# A nanobody against a helical face of VapC

The nanobody covered a mostly helical surface of the ribonuclease VapC from Rhizobiaceae. Aromatic and aliphatic side chains formed a hydrophobic patch there, bordered by a row of acidic residues on one helix and by the basic end of another, where the chain turned into a short loop.

Target sequence: MFLETSALVEYFIGGPDYERVARALDRRETPFCTSPTVLFEAATVLASKRSIPVQDAAALVHDLLAELNVEVLSATRDTASIAIDAFARYGKGRHPAKLNFGDCFSYAGARQSGLPLLYVGGDFARTDLA

Starting nanobody: EVQLVESGGGLVQAGESLRLSCAASGSLFRIFYMGWYRQPPGKQREGVAAILLRDRIRYAESVKGRFAISKANAKNTVYLQMNSLRPEDTAVYYCKVVDPKGDYWGQGTQVTVSS

This is the structural model for those sequences.
Amino acid sequence: MFLETSALVEYFIGGPDYERVARALDRRETPFCTSPTVLFEAATVLASKRSIPVQDAAALVHDLLAELNVEVLSATRDTASIAIDAFARYGKGRHPAKLNFGDCFSYAGARQSGLPLLYVGGDFARTDLA
Amino acid sequence: EVQLVESGGGLVQAGESLRLSCAASGSLFRIFYMGWYRQPPGKQREGVAAILLRDRIRYAESVKGRFAISKANAKNTVYLQMNSLRPEDTAVYYCKVVDPKGDYWGQGTQVTVSS
């Protein structure tokens, strides 16, 4: 599975989808990947929502990714092209999915990996990655 | 209800040591952050030290090598050993605990270091 920012944040700060996300992450034989934009976003959101230093939040995210053996995929020129296509189709101001910068790169990473997207909330539910 | 109680503050001379403790009570669900912050007179609150998931420890650069954070076997008590204290370490010290439900603060304990 490609781990989306909303899933990582849900795991740390809880919510109605915590148990579903936790069960998905507990599947030991499942390959996990994510992108650099997700790592950045999860750290900054966690730091903001829990008022902890961003470097401490980044360490928490890094340690979780290491524990789960998550591959962090490189972002390349092709990643950016897919992200632009995702914005054109699903972007904020263009589509009810309202994908922002980070969402479009998560979309691109999931498409490049060929893996299903693990996410929380309604934005990706309105895309072809639902 | 989660409550945090700091203790161990006081007035000391430069070069001396203090040990702060913070006892957390109440229903905590998977703690992933236990740490110390301080607020110097007339300044913003700043992070000092933290114990993260898997017991990863982090320090502010200004206290590295002088302060040591630890936790008790009960895992709901966090300590700050403060050695080689300096007048600029004078502050109200706060403990913080974070779990998935929220972040919780103590009321603070005063540390005053005279020259």

All structures and binding effects described here were predicted by a model, not observed in experiments. Residues are numbered sequentially along each chain, without an antibody numbering scheme. Target residues are always labelled as such, and all others belong to the nanobody. Each variant was made from the working design, meaning the best design up to that point.

## CDR1 and CDR3 at the borders of the site

The first variant combined R30S in CDR1 with D99L in CDR3. R30 had hydrogen-bonded to target Y11 and Y18, while D99 only grazed target R50. Benchmarked against the starting design, the variant ranked far lower for predicted binding and was dropped. It could not be placed reliably on the target. Lost hydrogen bonds or a disturbed CDR3 could have been responsible, but the two substitutions were not separated.

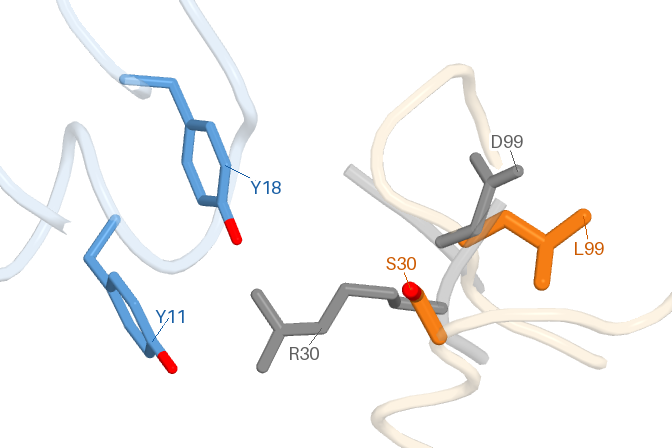
R30S and D99L with target Y11 and Y18, showing old side chains in gray, new ones in orange and target residues in blue. Dashes in these pictures mark polar contacts in a single prediction; some don't hold up in repeat predictions, and the text doesn't count them.

K101R exchanged a CDR3 lysine that lightly touched target R50. It had essentially no effect on predicted binding, and the lysine stayed. The arginine only brushed target I13 and R50, while R56 gained packing against target D63. Swapping one positive side chain for another at the periphery probably changed little.

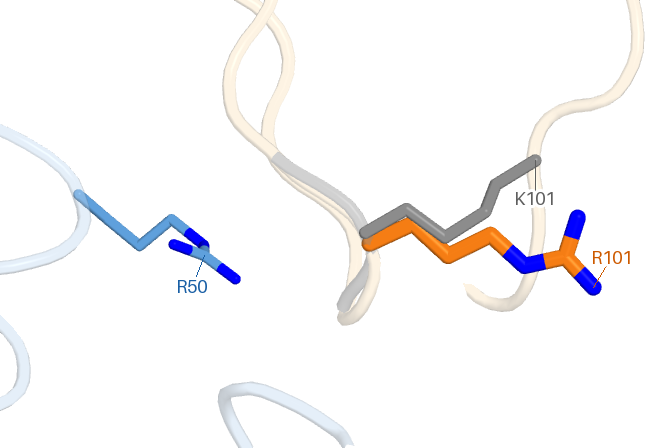
K101R beside target R50.

V98E and P100R came together in CDR3. V98 had rested against target R50, and P100 had packed against target I13 while its backbone hydrogen-bonded to target R50. Assessed for binding, this variant was predicted to hold the target much less strongly than the working design. No dependable bound arrangement emerged. Two charged replacements may have spoiled the close packing, and removing proline may also have loosened the loop.

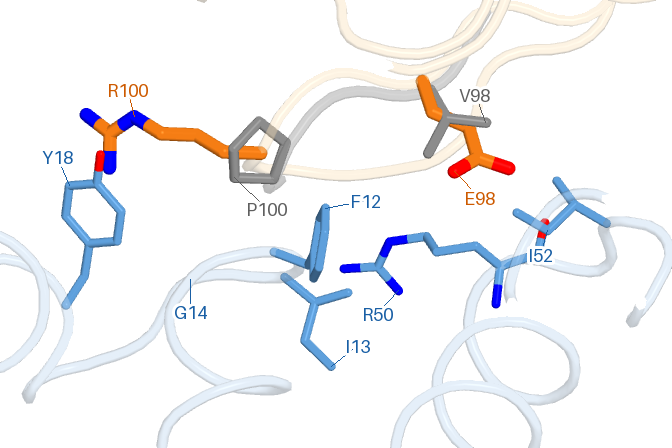
V98E and P100R laid onto the earlier design's pose, with target F12, I13, G14, Y18, R50 and I52.

## CDR2 and its neighbours along the acidic helix

R58Y replaced a CDR2 arginine that lay against target Q55 and D56 and formed a salt bridge with the latter. Compared with the working design, it ranked far lower for predicted binding. Its position on the target was too uncertain to assign contacts. Tyrosine is neutral and less flexible than arginine, so losing the charge pair was a likely cause.

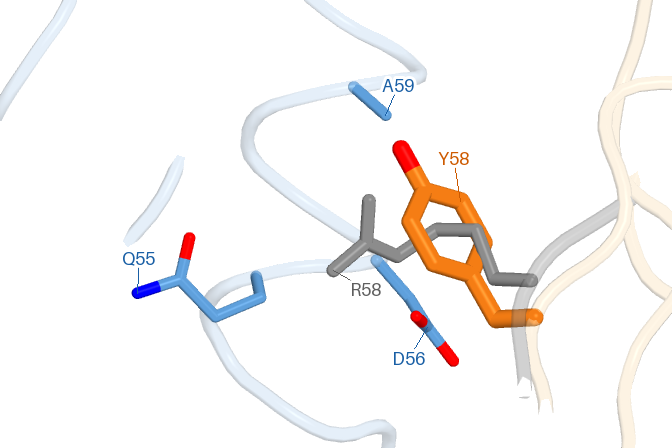
R58Y with target Q55, D56 and A59.

R56L removed another CDR2 arginine, which had packed against target A59 and formed a salt bridge with target D63. The substitution weakened predicted binding. Leucine scarcely reached target A59. L52 picked up packing there and R54 paired with target D63, but these adjustments apparently did not make up for the reach and charge of R56.

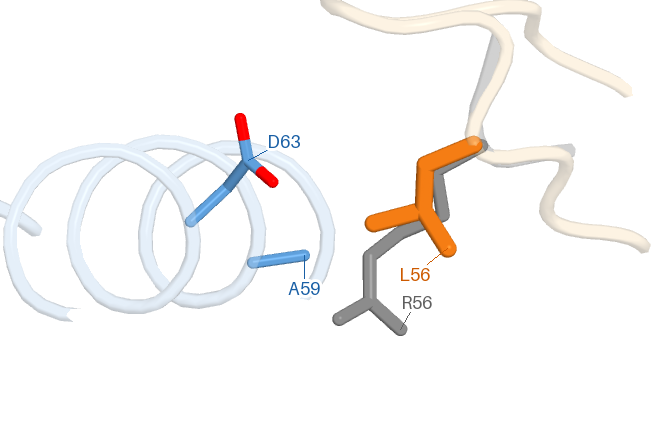
R56L with target A59 and D63.

The next variant paired Y33G in CDR1 with L53F in CDR2. Y33 had lain against target I52 and D56, and L53 against target L60. The variant was predicted to bind much less strongly than the working design, and the model found no convincing placement for it. Glycine removed an entire aromatic side chain while phenylalanine added bulk nearby, and either could have harmed the fit.

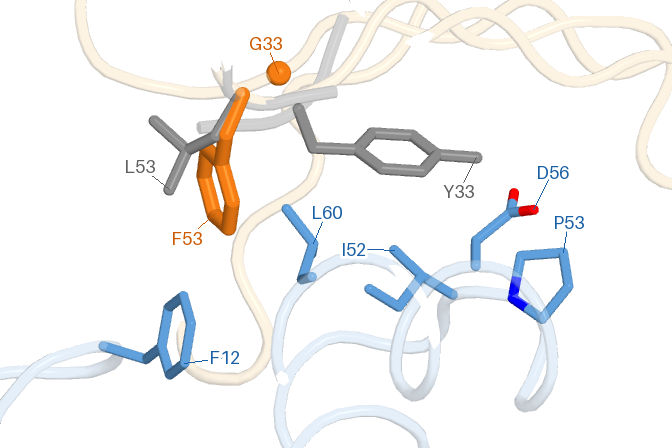
Y33G and L53F laid onto the earlier design's pose, with target F12, I52, P53, D56 and L60.

R54H changed the CDR2 arginine that packed against target E67 and formed a salt bridge with it. The variant ranked about equally with the working design for predicted binding, so the starting sequence remained in place. Histidine made only glancing contact with target E67. This salt bridge therefore seemed less valuable than those of R56 and R58, perhaps because charge pairs at an interface's edge compete with water.

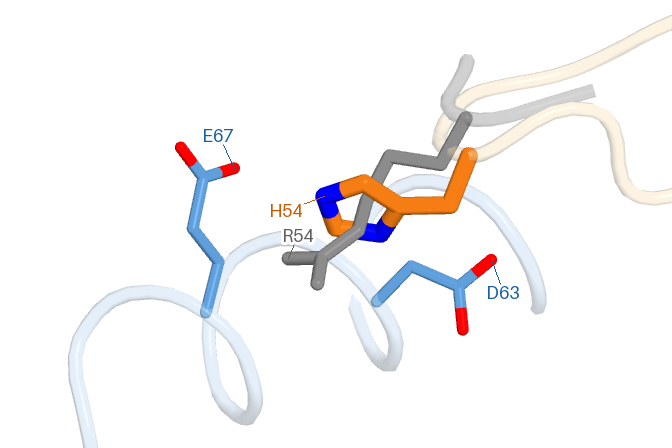
R54H with target D63 and E67.

## CDR1 around the hydrophobic patch

F29G removed a CDR1 ring that had only skimmed target Y18. It improved predicted binding and entered the working design. Glycine made no steady target contact, but the interface shifted around it. R30 gained a salt bridge to target E67 as R54 lost its own, F32 exchanged contact with target L46 for target Y11, and L53 reached target L64. The benefit was probably indirect, with glycine allowing the loop to settle differently.

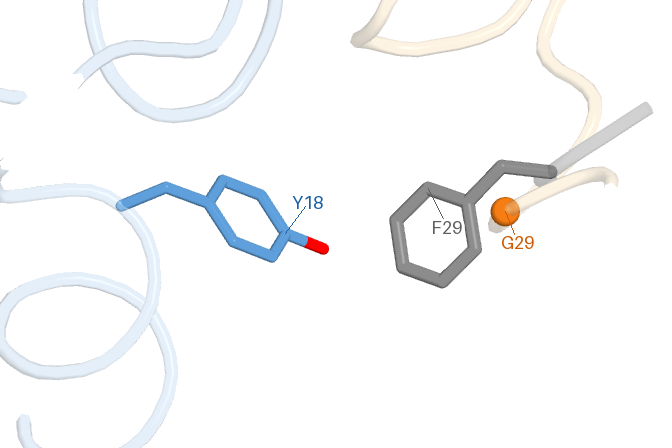
F29G near target Y18.

F32L altered the CDR1 residue that now sat against target Y11, F12 and L60. In the binding prediction, this variant held the target less strongly than the working design, and it was set aside. Leucine retained packing only with target F12, and L53 lost its contact with target L64. The smaller side chain seemed unable to span the patch as an aromatic ring had.

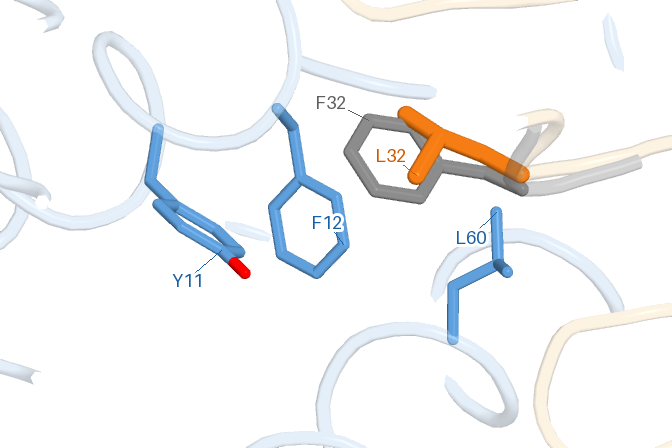
F32L with target Y11, F12 and L60.

Y33W enlarged the adjacent aromatic residue, which had contacted target I52 and D56. Benchmarked against the working design, it ranked higher for predicted binding and was carried forward with F29G. Tryptophan kept both contacts, reached target P53 and hydrogen-bonded to target D56. Several earlier shifts reversed, including the return of the target E67 salt bridge from R30 to R54. The indole probably suited this mixed surface by offering both a broad nonpolar face and a hydrogen-bond donor.

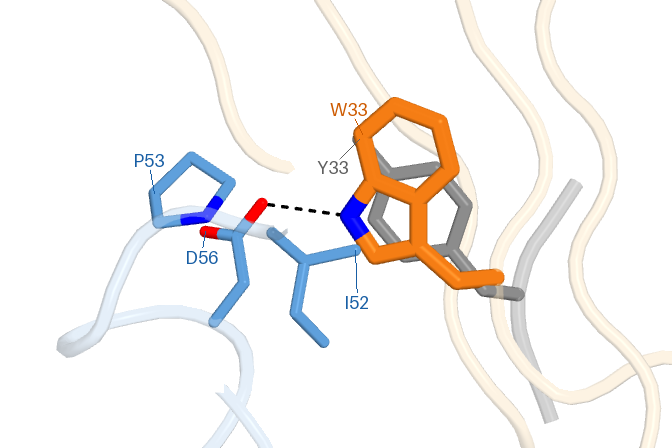
Y33W with target I52, P53 and D56.

## The central helix and its flanks

L53E in CDR2 was combined with D103T in CDR3. L53 had packed against target L60, whereas D103 at this stage only brushed target R50 and S51. The pair greatly weakened predicted binding and left no trustworthy model of the complex. Placing a carboxylate against a leucine on an already acidic helix was a plausible cause, although a contribution from D103T could not be excluded.

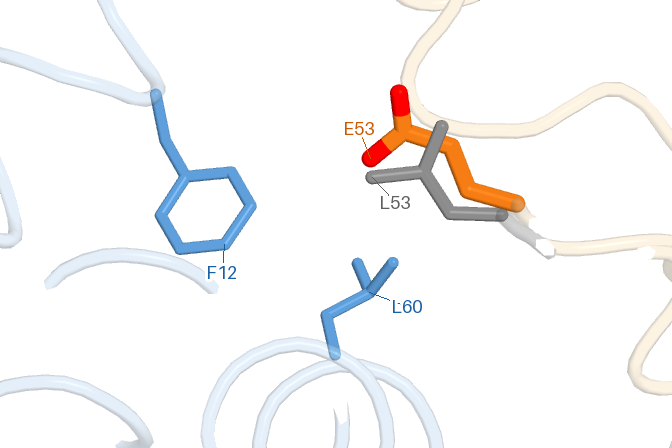
L53E laid onto the earlier design's pose, with target F12 and L60.

R54Y and D99E followed. R54 had formed a salt bridge with target E67, and D99 had made faint contact with target F12 and R50. The variant was predicted to bind about as strongly as the working design and was not adopted. Tyrosine lay against target D63 and E67, glutamate grazed target R50, and L53 lost its packing against target L60. As with R54H, the charge at position 54 appeared dispensable.

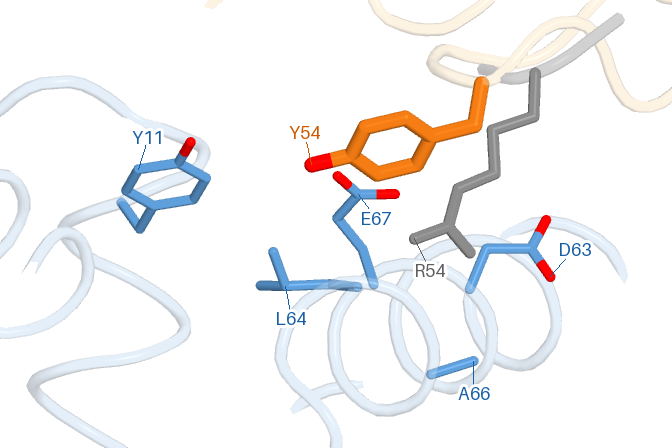
R54Y with target Y11, D63, L64, A66 and E67.

L52Y changed a CDR2 leucine seated against target D56 and L60. Relative to the working design, it ranked far lower for predicted binding. No bound position could be assigned with confidence. The long, rigid tyrosine may have been too large for the space against the helix.

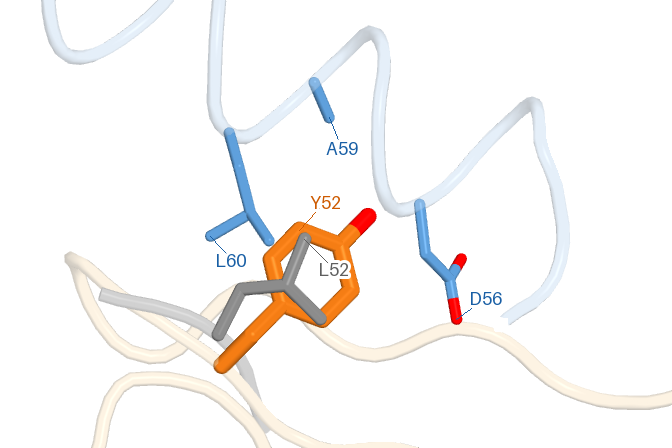
L52Y with target D56, A59 and L60.

G102F added a ring at a CDR3 position that had barely reached target R50. It sharply weakened predicted binding and was discarded. Both F102 and D99 gained backbone hydrogen bonds to target R50, while W33 lost target P53, F32 shifted from target L46 to target Y11, and R30 replaced R54 at target E67. These contacts did not explain so large a decline. The loop may have needed a backbone shape that glycine adopts more easily.

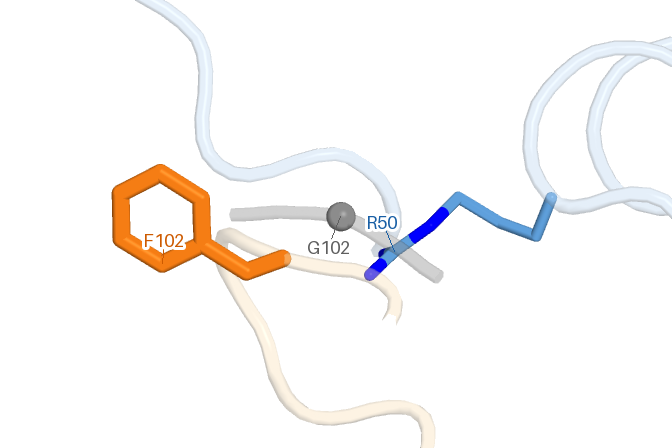
G102F beside target R50.

F32W in CDR1 was paired with L52I in CDR2. F32 had contacted target F12, L46 and L60, and L52 had contacted target D56 and L60. Assessed for binding, the variant was predicted to hold the target more strongly than the working design, and both substitutions were kept. W32 packed against target Y11, F12 and L60 and hydrogen-bonded to the backbone of target F12. The nanobody's I52 retained the leucine's contacts and added target A59, while L53 gained target D63 and L64. R30 traded its hydrogen bond to target Y11 for a salt bridge to target E67, and W33 lost target P53. Fuller packing and the new hydrogen bond probably helped, but neither substitution could be credited alone.

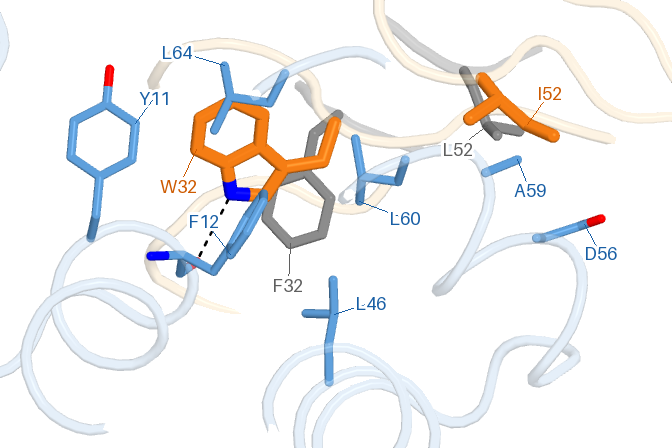
F32W and L52I with target Y11, F12, L46, D56, A59, L60 and L64.

## The interface as a whole

The best design carried F29G, F32W, Y33W and L52I. It ranked far above the starting nanobody for predicted binding, with a confidently modelled interface.

Final nanobody: EVQLVESGGGLVQAGESLRLSCAASGSLGRIWWMGWYRQPPGKQREGVAAIILRDRIRYAESVKGRFAISKANAKNTVYLQMNSLRPEDTAVYYCKVVDPKGDYWGQGTQVTVSS

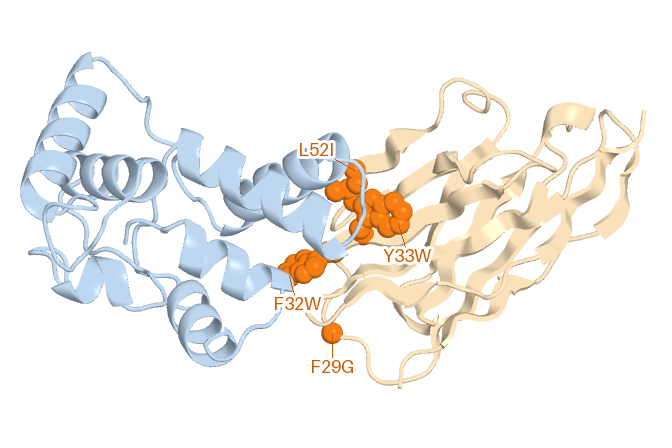
The final complex, with the target in pale blue, the nanobody in pale orange and side chains that differ from the start as orange spheres.

The predictions favored large aromatic residues at nanobody positions 32 and 33, where tryptophans covered target Y11, F12, L60 and I52 and also supplied hydrogen bonds. Glycine was preferred to phenylalanine at nearby position 29. Along the acidic helix, the favored arrangement had aliphatic residues at 52 and 53 against target L60, with arginines at 56 and 58 pairing with target D63 and D56, respectively. Position 54 was more permissive. K96, V98, P100 and D103 remained unchanged and gathered around target R50 through packing and hydrogen bonds involving the backbone.

The predictions disfavored shrinking position 32 to leucine, placing a bulky ring at 52 or 102, and replacing R56 or R58 with the neutral residues tried. Paired substitutions gave more tentative warnings against adding charge at 53, 98 or 100 and against cutting back the side chains at 30 or 33.